# Antibody variants against the flagellar secretion chaperone FliS

The target is FliS from Bacillota: MAPNNAYAQYRENSVYTAAPEDLMLMLYNGLVKFLMQAQMSICDKRIEKAGECIIKAQDIISEFRYTLDRKYEISCQLDLLYDYMHRRLVEANIKKDEEIVKEILGHAKELRDTWENASKLAKQQQKKSADTQMAK

The starting antibody Fv, numbered sequentially along each chain: VH: QVQLVQSGAEVKKPGASVKVSCKASGYTFRKYLINWVRQAPGQGLEWMGWIYPKFGLTDYAQKVQGRVTMTADTSTSTAYMDLRSLRSDDTAVYYCARSPYYRSRSGLDVWGQGTTVTVSS VL: DIVMTQTPLSLSVTPGQPASISCKSSQSLINYSGVNGLYWYLQKPGQPPQLLIYEGSNRASGVPDRFSGSGSGTDFTLKISRVEAEDVGIYYCMQELFIPLTFGQGTKVEIK

A model of the two together, with the target as the first chain:
């Protein structure tokens, strides 16, 4: 069961992670890509390829968990979501279950879109700060 | 000793392609980003993109998007940059440089020796 | 894209004298963790760039303590307390906050 509250807090608060913002976006896009490839591979009965893609997706999720700044409450909620996604992908890989991959792909897309929007807002605020400092 | 060793100089005609290699040693290759940076004669440094070898994930500078492909072979600890549809303004020294992924980032801390690519008719 | 502006573009220094290079960014380089994504490189003649300063003020391994970085946000300075003959080359600032990574135009340092 995915923690629904993690999405709401993620959207409303600054993201707290050790990784640079654009590197995180690259990893979210990669997660979405590998999950889409896993789904297609299951549909095409390419079981070895599906397994490889699921493992790559799980490895990306592990990178997210490693980079979390645990002193913030939202990081604990994100960790629970990442743990859920990882555990569901273990089951998906054992069963080659396309519907589980589709569920986790949905979470991955929402996380990516939320991060991308937060990053755009952060860039705009940092640009405004720079303009104020330069005008002094 | 951490080291990046690049392939040799290339002379190309406009419209051709070039593939530059960057062989890493002395560290866990798949755990660091490989950046590609070029320097036209008498000019400054221009970032072209990066690859995370562990996942094969890339980002490219908009200026070269669509003409560049960056790849990595973790079994040989080698990164590649393939630039297509070469133009005369692609004449430059091409560098690979690693950077860490994690929070305490030392930037582009180890650079290859550079590969001169000359594009002339 | 974040524009990095260096001044001066050229510097001629008597050996043993200090040198100072300014780098200004078009937006704040402080990330969400409060760390400046600002870096300094030296490119000696005929060599690839080498890292001098990371995250605004930290000296890279093997870099002499005559090099120091300071500043925050949009305004950064690299100082060489006593310029030596081996310090000749082109100095670049770079940002690693957002892609594309961008460099200043460079500051050529020469001995007179």
């Amino acid at each position: 069961m995915a923690p629904n509250n993690a999405y709401a807090q993620y959207r409303e608060n600054s993201v707290y992670t050790a990784a640079p913002e654009d590197l995180m976006l690259m990893l979210y896009n990669g997660l979405v890509k590998f999950l889409m490839q896993a789904q297609m591979s299951i549909c095409d009965k390419r079981i070895e390829k599906a397994g490889e893609c699921i493992i790559k997706a799980q490895d990306i999720i592990s990178e997210f968990r490693y980079t979390l700044d645990r002193k913030y409450e939202i990081s604990c909620q994100l960790d629970l979501l990442y743990d859920y996604m990882h555990r569901r992908l273990v089951e998906a890989n054992i069963k080659k279950d396309e519907e589980i991959v589709k569920e986790i792909l949905g979470h991955a897309k929402e996380l990516r879109d939320t991060w991308e929007n937060a990053s755009k807002l952060a860039k705009q605020q940092q640009k405004k700060s720079a303009d104020t400092q330069m005008a002094k | 000793q951490v080291q990046l060793v690049q392939s040799g100089a290339e002379v190309k005609k406009p419209g051709a392609s070039v593939k530059v290699s960057c062989k890493a040693s002395g560290y866990t290759f798949r755990k660091y980003l490989i950046n590609w940076v070029r320097q036209a004669p008498g000019q400054g440094l221009e970032w072209m993109g990066w690859i995370y070898p562990k996942f094969g994930l890339t980002d490219y500078a908009q200026k070269v998007q669509g003409r560049v492909t960056m790849t990595a072979d973790t079994s040989t600890s080698t990164a590649y940059m393939d630039l297509r549809s070469l133009r005369s303004d692609d004449t430059a020294v091409y560098y690979c440089a690693r950077s860490p992924y994690y929070r305490s980032r030392s930037g582009l801390d180890v650079w290859g020796q550079g590969t001169t690519v000359t594009v002339s008719s | 894209d974040i524009v990095m502006t260096q001044t001066p573009l050229s510097l001629s220094v008597t050996p043993g004298q200090p040198a100072s290079i300014s780098c200004k960014s078009s937006q704040s380089l402080i990330n969400y963790s409060g760390v400046n994504g600002l870096y300094w490189y030296l490119q000696k003649p005929g060599q690839p760039p080498q890292l001098l300063i990371y995250e605004g003020s930290n000296r890279a391994s093997g870099v002499p303590d005559r090099f120091s970085g300071s500043g925050s946000g949009t305004d950064f300075t690299l100082k060489i307390s006593r310029v030596e003959a081996e310090d000749v080359g082109i100095y670049y600032c770079m940002q690693e906050l957002f892609i594309p990574l961008t460099f200043g135009q460079g500051t050529k340092v020469e001995i007179k």

No binding was measured; all structures and outcomes here are computed predictions.

## CDR-L3 and the VH loops

Design 1: What does VL F98N do to the starting design, which serves as the first template?

Result: Predicted affinity is about the same. The phenylalanine in CDR-L3 rests against target E21, K123 and Q126, whereas asparagine forms a hydrogen bond to K123. On so polar a patch, that bond may make up for the missing ring.

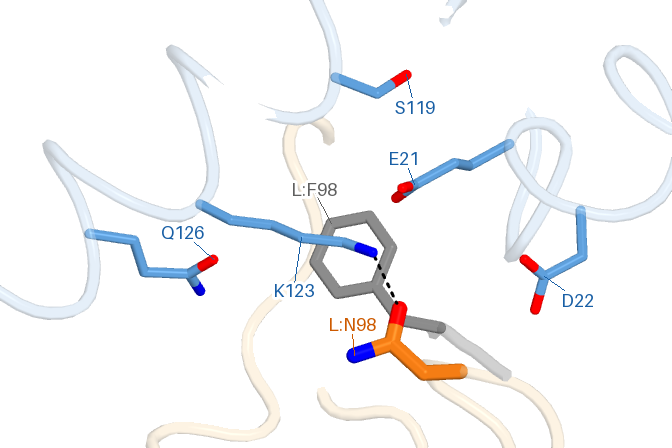
VL F98N near target E21, K123 and Q126, with the old side chain gray, the new one orange and target residues blue. Dashes in these pictures mark polar contacts in a single prediction; the text follows the consensus of the predictions, so the two can differ.

Design 2: How does VH W50A/R103V fare?

Result: It is far inferior by the score. In the template, VH W50 only grazes target L23 and M26, and VH R103 only grazes target A18, yet the mutant cannot be placed reliably on FliS. Such light contacts do not explain the drop. The tryptophan may support the surrounding loops, but neither mutation is tested alone.

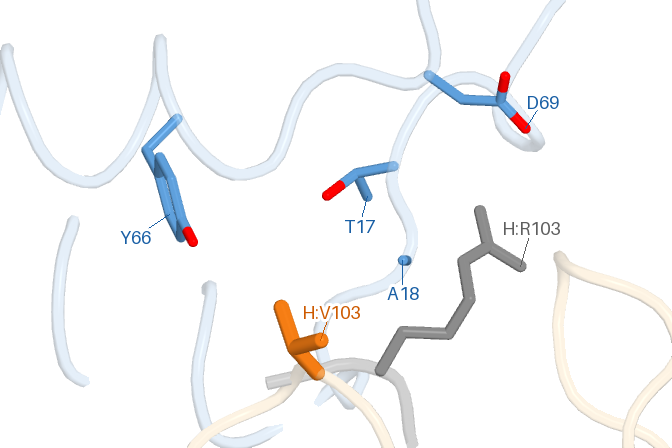
VH R103V beside target T17, A18, Y66 and D69.

Design 3: Does VL I99L, a swap between isomers, matter?

Result: The score hardly separates it from the template. Both residues lie against target D22 and hydrogen-bond to it through their backbone, an interaction that needs no particular side chain.

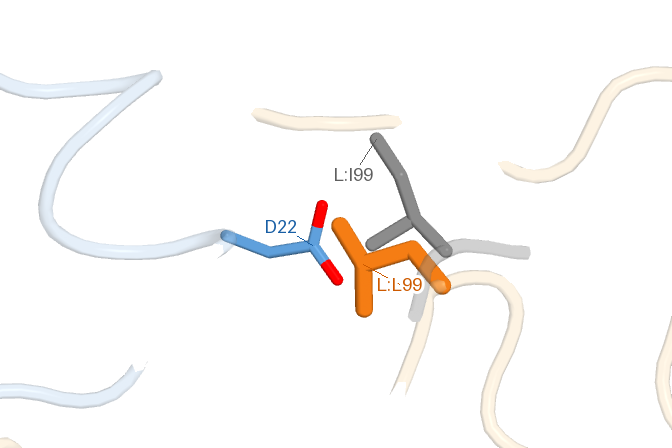
VL I99L next to target D22.

Design 4: What follows from VH F55V with VL Q27E?

Result: Predicted affinity is much lower, and no dependable binding geometry emerges. VH F55 in CDR-H2 spans target L27, F34, D59, I60 and E63, a partly hydrophobic surface that valine is probably too short to cover. VL Q27 touches target K127, so its replacement could also contribute.

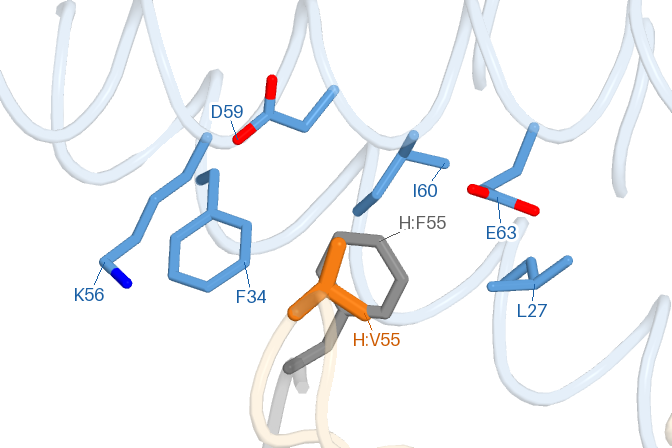
VH F55V among target L27, F34, D59, I60 and E63.

Design 5: And VL I99V?

Result: This design is inferior by the score. Valine keeps both the backbone bond and the packing with target D22. VH F55 loses target F34, but it also does so at no evident cost in designs 1 and 3. The contacts leave the result unexplained, though the site may prefer the extra bulk of isoleucine or leucine.

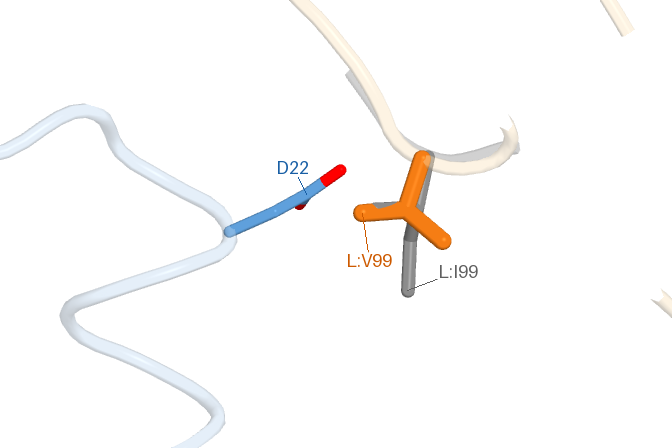
VL I99V next to target D22.

## CDR-H3 and its neighbours

Design 6: What happens with VH Y102F and VL Y32G together?

Result: Predicted affinity is higher, and this becomes the template. VH Y102 has no stable contact beforehand, while the phenylalanine settles among target A19, L27, E63, Y66 and T67, and VH R103 gains a hydrogen bond to the backbone of target Y66. In CDR-L1, glycine gives up the tyrosine's contact with target E21 and only brushes V15 and T17. Removing that ring may let CDR-H3 move into place, although the two effects are not separated.

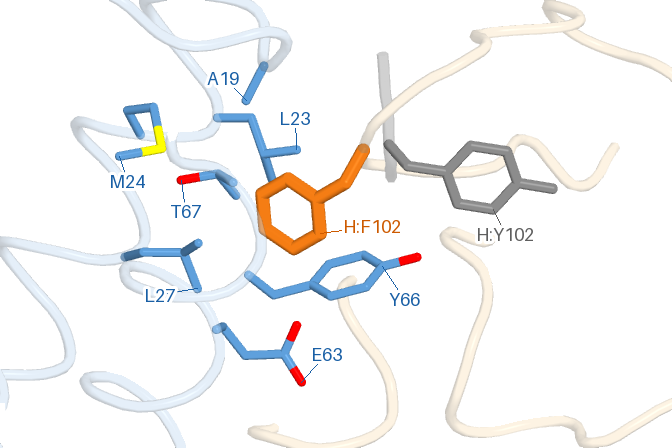
VH Y102F with target A19, L27, E63, Y66 and T67.

Design 7: How does VH L33I/R103H compare?

Result: It is about level with the template by the score. Isoleucine in CDR-H1 keeps little of leucine's contact with target L23. Histidine leans on target T67, replacing arginine's packing and hydrogen bond at Y66. Neither original interaction seems essential here.

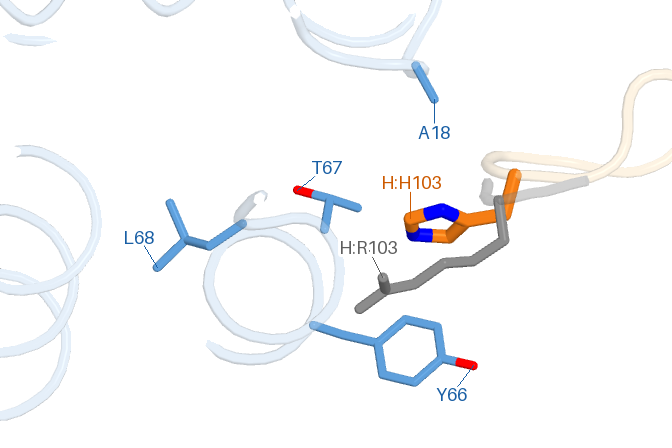
VH R103H near target A18, Y66 and T67.

Design 8: What is the effect of VL F98V?

Result: Predicted affinity is lower. The ring lies against target E21 and K123, while valine scarcely reaches D22 and K123. Valine offers neither a broad surface nor asparagine's side-chain hydrogen bond, which may account for the loss, although design 1 uses a different template.

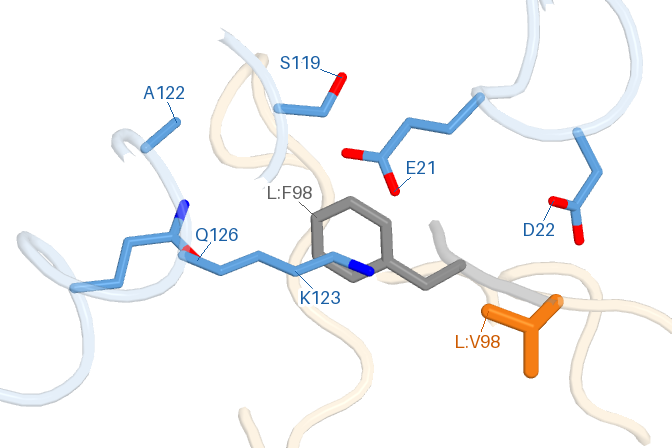
VL F98V facing target E21, D22 and K123.

Design 9: Where does VH L33F/T58H rank?

Result: By the score it is far inferior, and its position on FliS is uncertain. In the template, VH L33 meets target L23 and VH T58 just skims target M26. Since isoleucine is tolerated at VH 33, a bulkier ring may crowd the site, but the histidine could also be responsible.

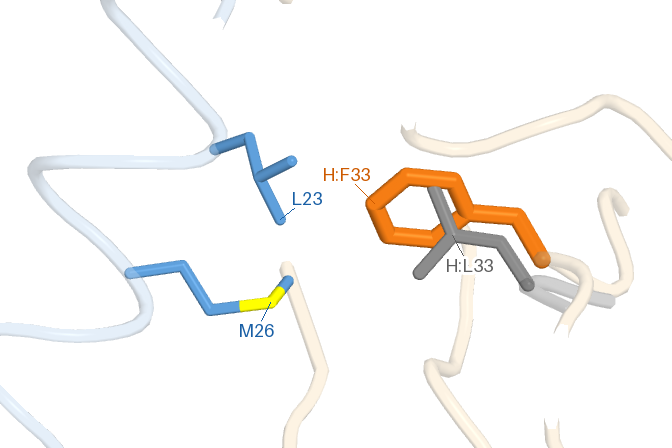
VH L33F beside target L23 and M26.

Design 10: What does VH Y101R change?

Result: The design is superior by the score and becomes the template. Tyrosine touches target L23, whereas arginine forms a salt bridge with target E63, suggesting that a long, positive side chain suits this acidic spot. Nearby, VH R103 trades its bond to target Y66 for hydrogen bonds to the backbone of T17 and A18, so a resettled loop may help too.

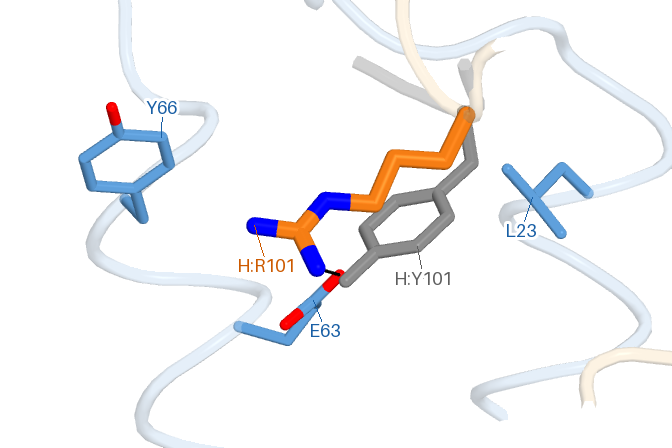
VH Y101R with target L23, E63 and Y66.

## CDR-H2 at target M26

Design 11: How does VH L57F perform?

Result: Its predicted affinity is lower. Phenylalanine retains leucine's contacts with target M26, L27 and G30 and adds F34 and I60. However, VH L33 loses target L23, and VH R103 loses its bond to target T17. The larger side chain may gain local contact at the expense of the overall fit.

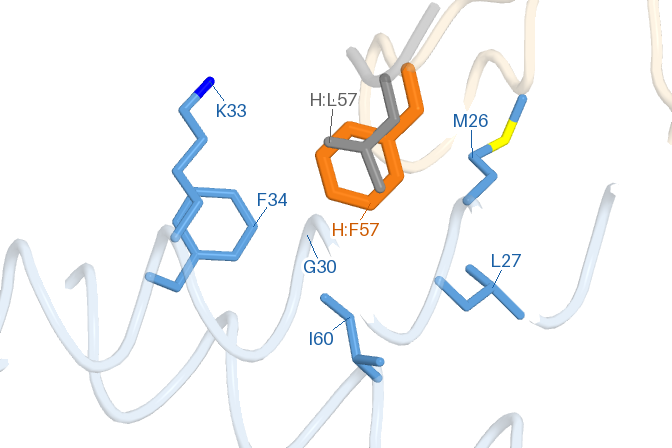
VH L57F against target M26, L27, G30, F34 and I60.

Design 12: What about VH W50H?

Result: Predicted affinity is essentially unchanged, and the template stays. Tryptophan covers target D22 and M26, while histidine keeps only M26. A smaller aromatic ring appears to be enough.

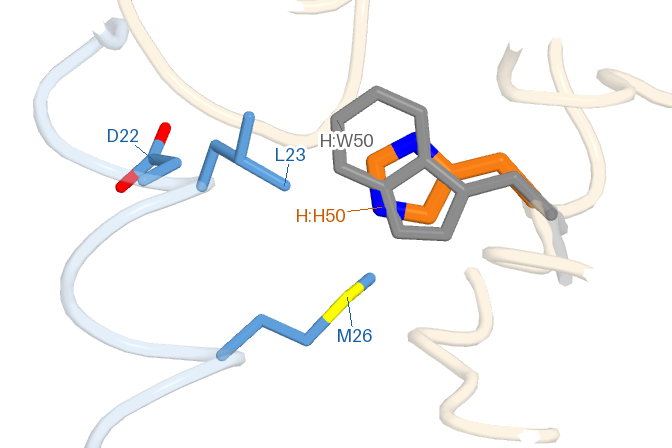
VH W50H near target D22, L23 and M26.

## The loops around target E63 and D22

Design 13: What comes of VH F102Y with VL N31D?

Result: The pair gives higher predicted affinity, and both mutations enter the template. The restored tyrosine keeps phenylalanine's contacts with target A18, A19, Y66 and T67 and adds a hydrogen bond to E63. VL 31 only brushes target Q126 as either residue, though VL S28 gains a backbone-to-backbone bond to that glutamine. The hydroxyl plausibly helps now that the ring sits on FliS, but the gain cannot be assigned to one mutation.

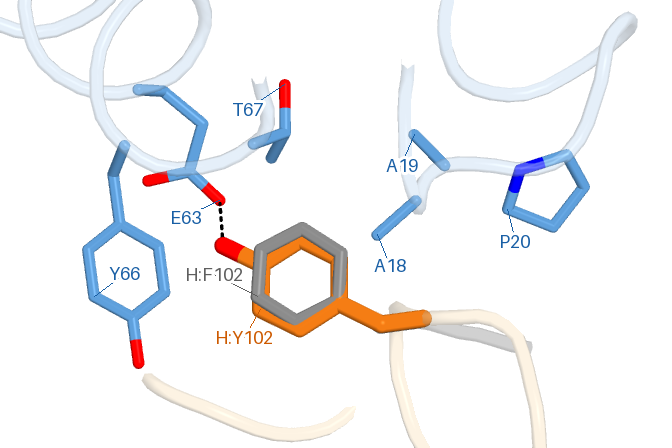
VH F102Y among target A18, A19, E63, Y66 and T67.

Design 14: How do VH L57Y and VL I99T work together?

Result: They make the design far inferior by the score. The antibody shifts on FliS: tyrosine keeps target M26 and L27 but loses leucine's contacts with G30 and F34, and VH Y52 comes away from target M26 and L27. Threonine hydrogen-bonds to target D22 without isoleucine's packing. Both mutations add a hydroxyl and echo the unfavorable size changes of designs 5 and 11, so either could contribute.

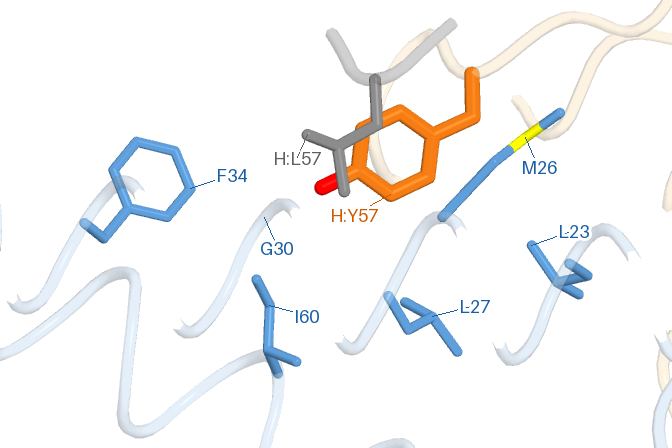
VH L57Y with target M26, L27, G30 and F34.

Design 15: What does VH Y102K/R103N do?

Result: Predicted affinity is lower than the template's. Lysine still lies along target A18, Y66 and T67 and bonds to the Y66 backbone, but lacks tyrosine's contact with A19 and bond to E63. Asparagine touches target A18 but loses arginine's salt bridge to E21 and hydrogen bonds to T17 and A18. The thinner polar network is a likely cause.

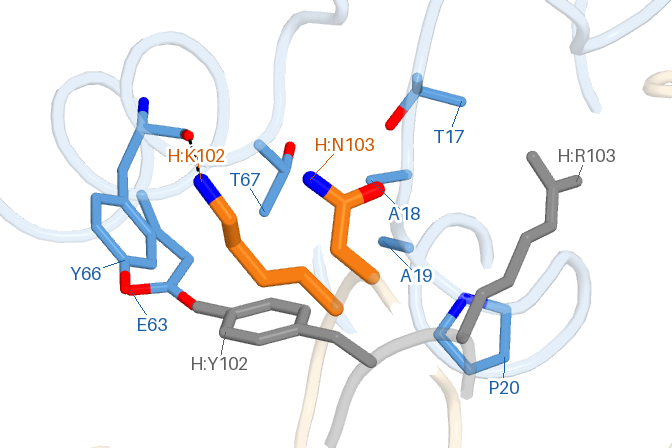
VH Y102K/R103N near target T17, A18, E63 and Y66.

Design 16: How does VH I34M/Y102G turn out?

Result: It is inferior by the score. VH 34 makes no lasting contact with FliS as either residue. Glycine only skims target A18, A19 and P20, giving up the ring's packing and the bond to E63. That loss is the likelier explanation, though an indirect effect of methionine remains possible.

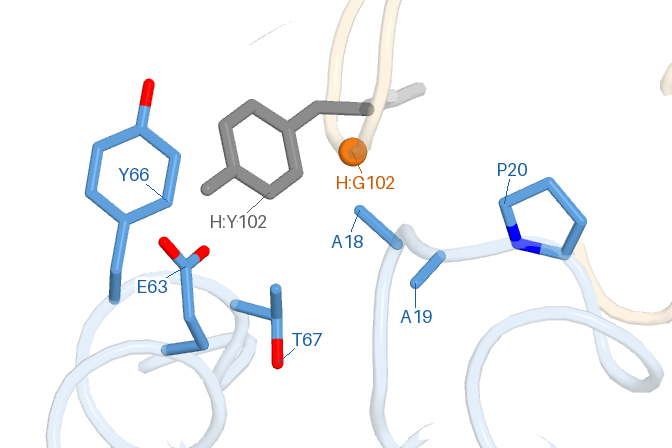
VH Y102G beside target A18, A19, E63, Y66 and T67.

## The whole interface

Design 13 is the best overall, with much higher predicted affinity than the start. It carries VH Y101R and VL N31D/Y32G, while VH 102 is tyrosine once more.

Its sequence: VH: QVQLVQSGAEVKKPGASVKVSCKASGYTFRKYLINWVRQAPGQGLEWMGWIYPKFGLTDYAQKVQGRVTMTADTSTSTAYMDLRSLRSDDTAVYYCARSPRYRSRSGLDVWGQGTTVTVSS VL: DIVMTQTPLSLSVTPGQPASISCKSSQSLIDGSGVNGLYWYLQKPGQPPQLLIYEGSNRASGVPDRFSGSGSGTDFTLKISRVEAEDVGIYYCMQELFIPLTFGQGTKVEIK

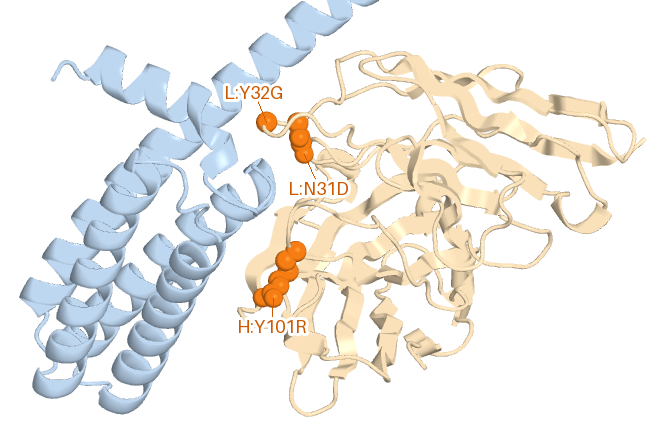
The final complex, with FliS pale blue, the antibody pale orange and the side chains that differ from the start as orange spheres.

What does FliS want from a binder?

The predictions favor positive charges and hydrogen-bond donors around target E63, supplied by VH K54, R101, Y52 and Y102. In CDR-H3 they also favor a ring at VH 102 against target A18, A19, Y66 and T67, accompanied here by glycine at VL 32, and an arginine at VH 103 that reaches target E21.

The hydrophobic patch of target L23, M26, L27, F34 and I60 is best matched by rings at VH 50, 52 and 55 and leucine at VH 57. VL adds backbone bonds from S28 and I30 to target Q126 and from I99 to target D22, while framework T74 bonds to target Q133. Isoleucine or leucine suits VL 99, and phenylalanine or asparagine suits VL 98 beside target K123.

The predictions disfavor an aromatic ring at VH 57 and valine at VL 98 or 99. Small side chains at VH 50, 55 or 102 and a ring at VH 33 also look risky, although that evidence comes only from paired mutations.